Shaping a nanobody against an AraC effector-binding domain

This site asks a binder to cover aromatic side chains while satisfying the charged ones beside them, which are costly to strip of water without a partner. It lies across helices, strands and a loop of an AraC effector-binding domain-containing protein from Bacillaceae. All structures and binding changes here are computed predictions, not observations.

Target sequence: MSNGKLTISKPQIVELDEIKLAGRSCSTTMEQKDVKIPNMVEAFHVGDIQNISNRINAPSSYGMYIDPPNWDPDKDEFTWVAAVEVSSLEELPLGLEGKVIPAGRYASLRYNPVEHKELEPYSYLYRWIKESGYEQVGDFGFEYYEPFAGVNTEYTLYFPIK

Starting nanobody: DVQLVESGGGVVQPGGSLRLSCVASGYNLGGAVMGWYRQAPGKEREKVAHILWTDSTNYADSAKGRFTISRDESKNTVYLQMNSLRPEDTAAYYCRALSPYRPDDYWGQGTLVTVSS

This is the structural model for those sequences.
């Protein structure tokens, strides 16, 4: 029986303005993700973030997945990006990448990895979008942190929709 | 307290059929990457089939055309329908639930399938 403490917030539909990101990425398989992603994310937050002089809206940060076309989890890698918002993509520190979250409509889900651990958030939001009559689009989604404090950080998950 | 429990294994003659079930508690299967794996004595565990949260399915070459993975979200259950069974299908069969981006990776205890005359 539920203790009543594990109730997840209802997903929401929101409009976002374009968000410019500076970040570090890694490519990984499903089997390696739990080693590769945390190592890259730590390197970004401990080191790279210090070099991003045009960061805005600190202490907020982002984790972003990018899937290959027709992703097969058994064979294909996906990309994870650790990033912060920047005012411009024109002069990024060496070794960092620019990414853009397009302006548009998104479905969002507030998720706490500790309190909501029985629920897989990505598939939950995906199914909610379909059942609500929307369509998830694009090959990406992102987690928004206020701030990032490790793997147990409460975050908002966003999927682009139409 | 996530738990995956397989059932439906047994002894069957070549050419026969079995349906395996995997029931979850403490975790909602409707959104996971669900897979069936098997391990024959003396061999490494191998993937047989998976079903994504999008309902897209994939099968090992050895299973294509004979096995079907499916999901019943109302029962929090994943199935493997196995037809045209062969002696080389003899193995312990395991259910796995995996999050694509979170560090959730759960396994069942297995159910034994024996195909022999």

Numbering is sequential along each chain, not an antibody scheme. At the start, binder Y101 in CDR3 sits among target Y65, W71, F78 and Y122, and W53 in CDR2 rests against target W71 and Y126. Binder K47, E73 and R96 form salt bridges with target D74, R127 and E31, respectively.

Where G30T, R96N and R102M are made together, predicted affinity slips. G30 in CDR1 and R102 in CDR3 originally make backbone hydrogen bonds to target R127 and K33. The variant has no reliable pose, though a neutral asparagine clearly cannot keep the salt bridge to target E31.

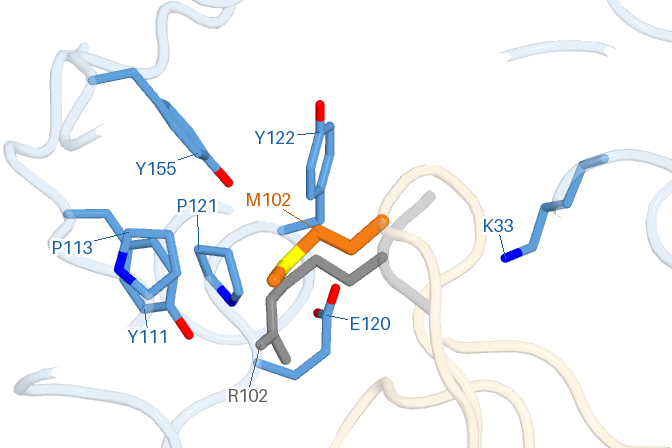
R102M near target K33, E120 and Y122, with the old side chain gray, the new one orange and target residues blue. Throughout, dashed lines are the polar contacts of just the one model drawn; the description keeps to bonds found in a majority of the models.

The computed verdict on G26N with Y101V is sharply reduced binding. G26 in CDR1 only grazes target E118, whereas Y101 lies in the aromatic cluster and hydrogen-bonds to target D67. Valine plausibly leaves that space underfilled, but the new pose is uncertain and neither swap is isolated.

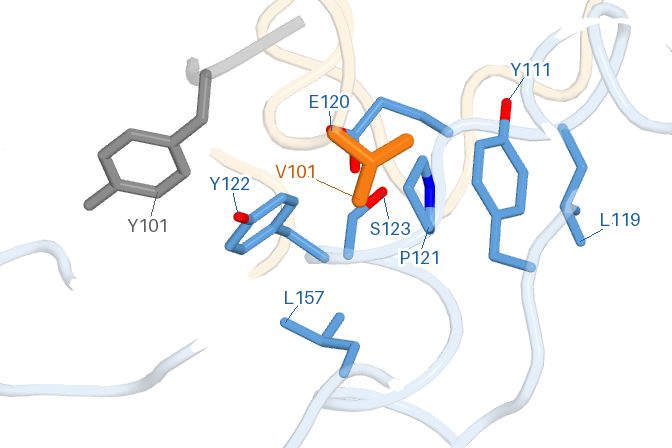
Y101V laid onto the earlier design's pose, near target Y111, E120 and Y122.

For Y27H, D55Y, R96H and P103R, the modelled result is a loss against the starting design. Originally Y27 leans on target E118, R96 pairs with target E31, P103 brushes target K33 and D34, and D55 has no consistent partner. With no dependable new pose, the cause stays open.

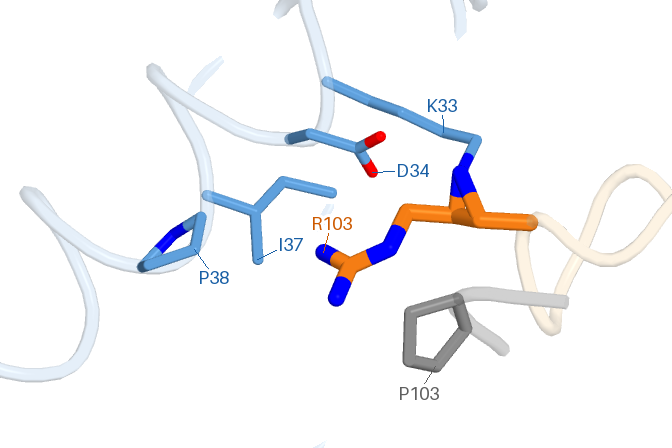
P103R beside target K33, D34, I37 and P38.

According to the prediction, the P100T and Y101V variant binds worse than the start. It replaces both a proline lying against target E120 and the buried tyrosine ring. Its placement is unresolved, but a second loss involving valine suggests that position 101 needs more bulk.

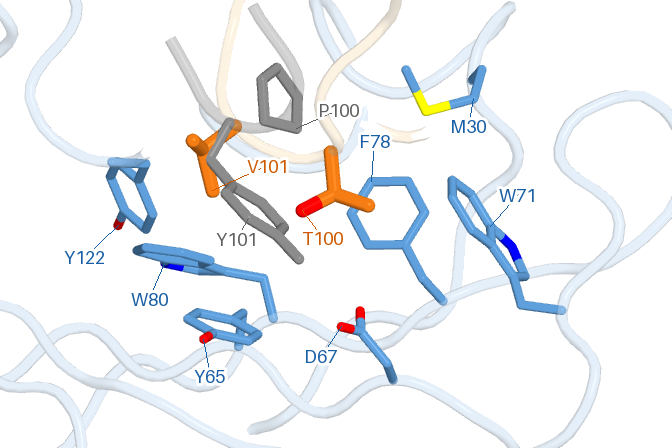
Y101V and P100T among target Y65, D67, W71, F78 and Y122.

With S99G and D104L in CDR3, expected affinity drops. Glycine gives up a side chain at a position that touches and hydrogen-bonds to target E120, and may loosen the loop. D104 has no stable contact to lose. This variant cannot be placed confidently either.

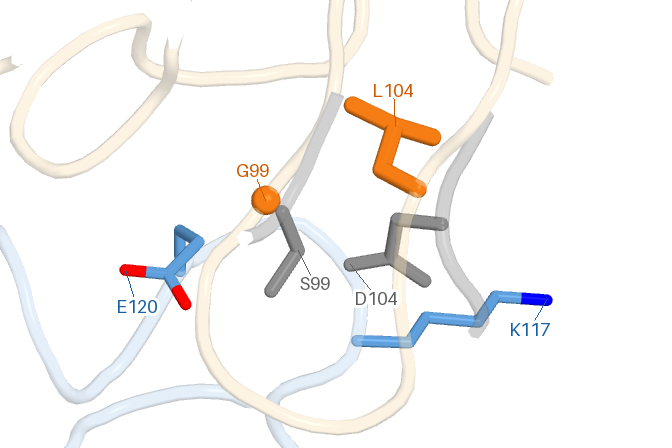
S99G and D104L laid onto the earlier design's pose, with target K117 and E120.

The verdict on G26N, G30Y and R102Q is essentially unchanged predicted binding. N26 settles against target E118, and Q102 adds packing on target P121, Y122 and Y155 and hydrogen bonds to E143 and Y155. Meanwhile position 30 trades its backbone bond to target R127 for packing, and P100 leaves target E120. Gains and losses may cancel, and the start remains the best design so far.

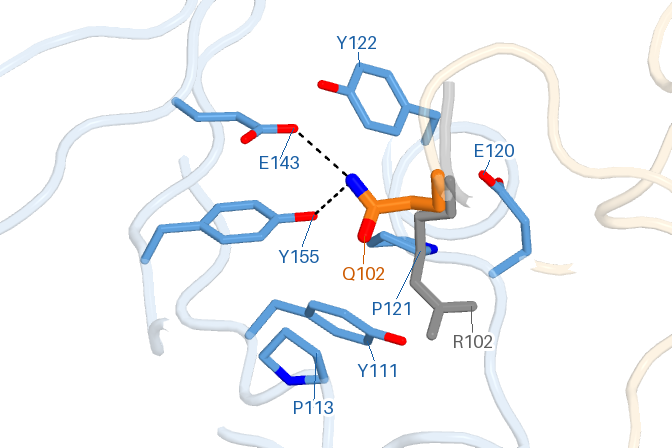
R102Q with target P121, Y122, E143 and Y155.

For G31S alone, the result is a large gain in computed binding. This CDR1 glycine hardly reaches target E120 and S123, while serine nestles against S123 and makes a backbone hydrogen bond to it. A small side chain seems to help seat the loop on the target helix. The swap is carried forward.

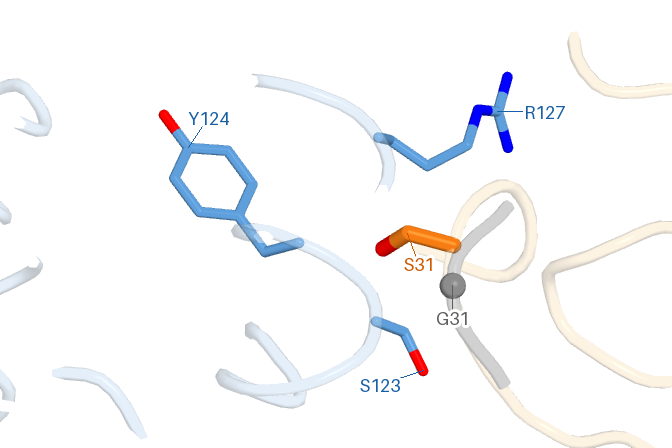
G31S beside target S123, Y124 and R127.

The prediction has the N58K, L98R and P100Q variant binding better than the best design so far. In CDR2, K58 replaces a hydrogen bond to target D74 with salt bridges to D72 and D74, a natural match for that acidic loop. R98 keeps the contact with target M30 and pairs with E31. Position 100 moves from target E120 to M30, W71 and F78, with a hydrogen bond to D67. The whole pose shifts, and S31 loses its packing on target S123, so credit cannot be divided. All three swaps stay.

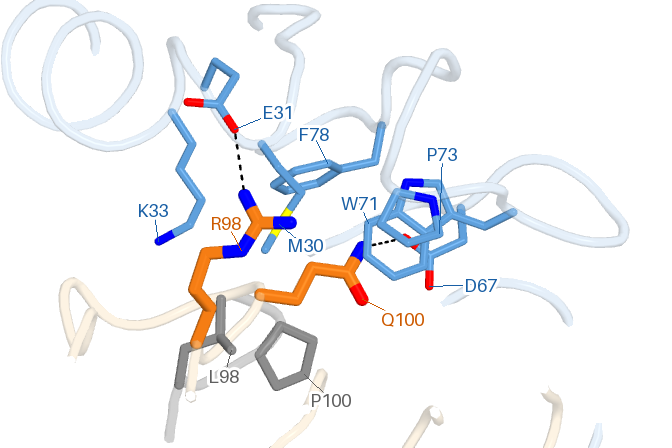
P100Q and L98R with target M30, E31, D67, W71 and F78.

Where V33I and Y101F are made, modelled affinity climbs. The larger I33 in CDR1 reaches target M30 as well as W71 and P73. F101 stays against target Y65, W80 and Y122 but gives up F78 and the hydrogen bond to D67. The hydroxyl may be dispensable because Q100 already serves that aspartate. Framework Y37 gains a hydrogen bond to target D74, while the salt bridges from K58 to target D74 and from R98 to target E31 lapse. Both swaps are kept.

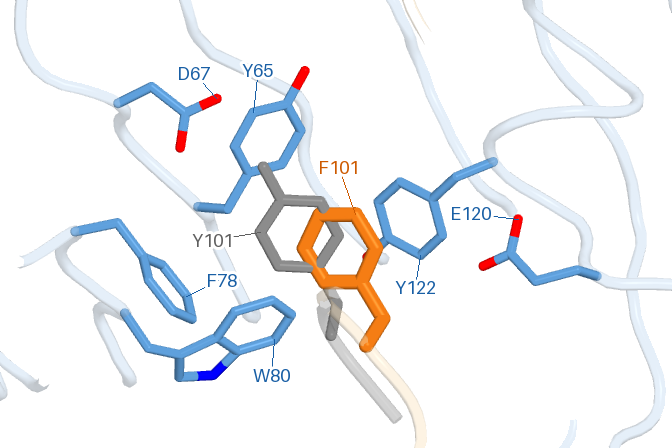
Y101F among target Y65, D67, W80 and Y122.

The predicted verdict on I33L with F101W is much weaker binding. L33 retains only target P73, losing M30 and W71. W101 exchanges target W80 for E120, and Y37 lets go of target D74. Both swaps stay hydrophobic, so shape is the likely problem, though either could be responsible.

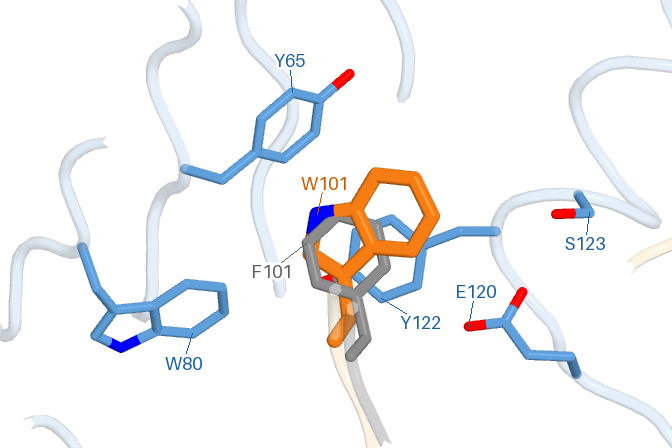
F101W with target Y65, W80, E120 and Y122.

For S31L, H50Y and S99Y, the computed result is a loss relative to the best design so far. L31 moves from target E120 to S123 and R127. Y50 hydrogen-bonds to target D72 where histidine packs, and Y99 adds contact with target E120. Elsewhere the hydrogen bonds from G30 to target R127 and from Y37 to target D74 disappear, which may outweigh these additions.

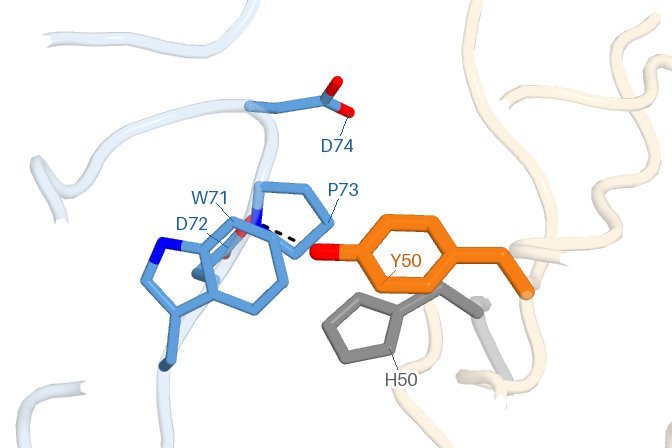
H50Y beside target W71, D72, P73 and D74.

According to the prediction, the L52F variant binds far worse. Either side chain in this CDR2 position touches target W71 and P73, but with phenylalanine, binder I33, H50 and W53 lose target M30, D72 and Y65, respectively. The larger ring probably props its neighbours off the surface, and leucine stays.

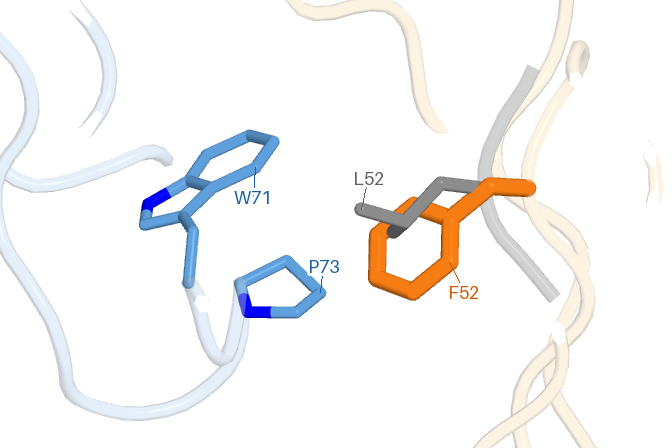
L52F against target W71 and P73.

With M34V, S99N, R102F and D104G, expected affinity rises. F102 gives up arginine's hydrogen bonds to target Y111 and the backbone of K117 and L119, and lies across E120 and P121, where proline offers a good surface for a ring. Positions 99 and 102 keep their backbone bonds to target K33, and S31 gains a hydrogen bond to target S123. G104 just skims target D34, and binder position 34 has no lasting contact before or after, so any effect of these two is probably indirect. All four go forward together.

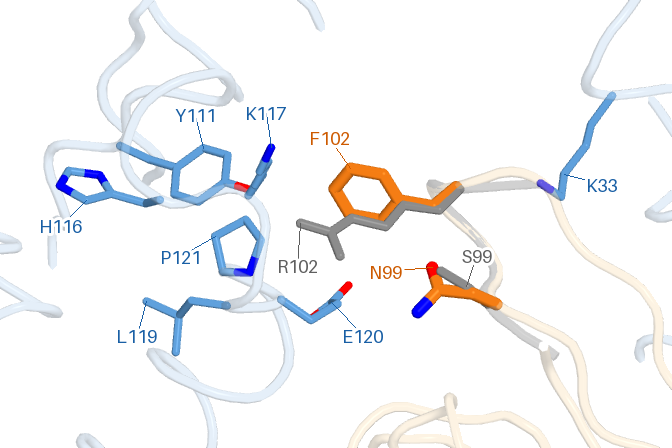
R102F and S99N with target K33, Y111, E120 and P121.

The modelled verdict on N99D is about the same binding. The backbone bond to target K33 survives, but the new carboxylate sits near the like charge of target E120, and S31 loses its bond to target S123. These changes apparently cost little, and asparagine is retained.

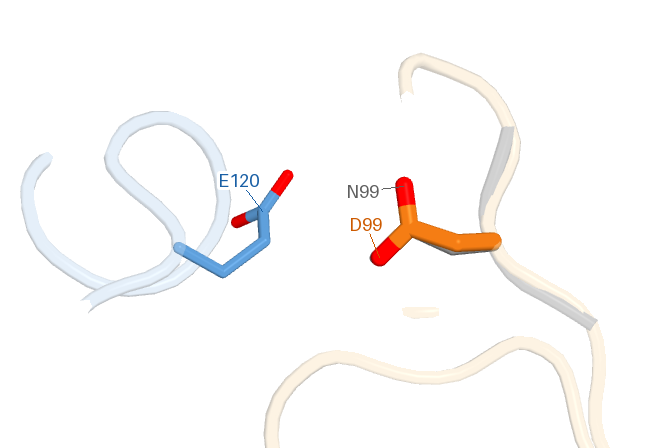
N99D near target E120.

For T54F, the predicted result is rough parity with the best design so far. Threonine and phenylalanine in this CDR2 position both rest on target Y126 and make a backbone hydrogen bond to it. The ring finds no new partner, H50 slips off target P73, and the swap is not kept.

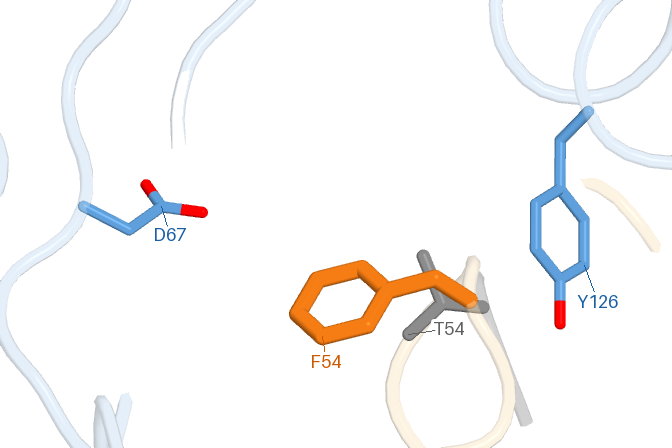
T54F with target D67 and Y126.

The best design overall carries G31S, V33I, M34V, N58K, L98R, S99N, P100Q, Y101F, R102F and D104G. It has a confidently modelled interface and is predicted to bind far better than the start.

Final sequence: DVQLVESGGGVVQPGGSLRLSCVASGYNLGSAIVGWYRQAPGKEREKVAHILWTDSTKYADSAKGRFTISRDESKNTVYLQMNSLRPEDTAAYYCRARNQFFPGDYWGQGTLVTVSS

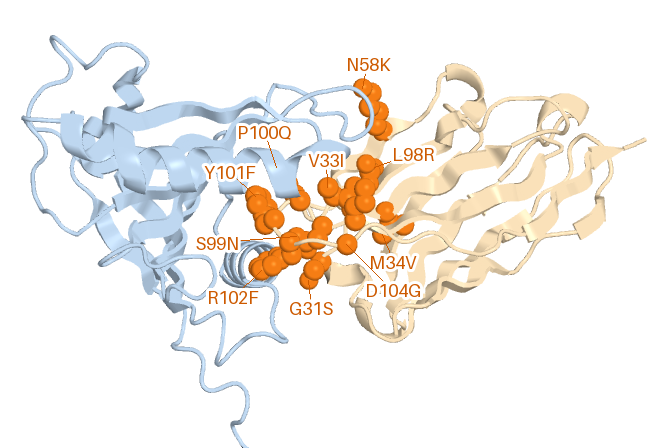
The final complex, with the target pale blue, the binder pale orange and side chains that differ from the start as orange spheres.

The predictions favor a closely fitted, largely hydrophobic centre. Binder F101 meets target Y65, W80 and Y122, I33 and L52 cover target W71 and P73, and W53 lies along target Y122 and Y126. Beside them, Q100 supplies a polar partner for target D67 and F102 covers target P121. A small serine at binder position 31 is the only gain traced to a single swap.

Around that centre they favor complementary charge, with binder K47, K58, R96 and R98 facing the target's D72 and D74, and binder D55 and E73 facing target R127. Binder positions 54 and 99 bond through the backbone and tolerate some change. The clearest thing to avoid is phenylalanine's bulk at 52. On the evidence of combined swaps, the predictions also disfavor valine or tryptophan at 101, leucine at 33, removal of arginine at 96, and enlarging 31, 50 and 99 together.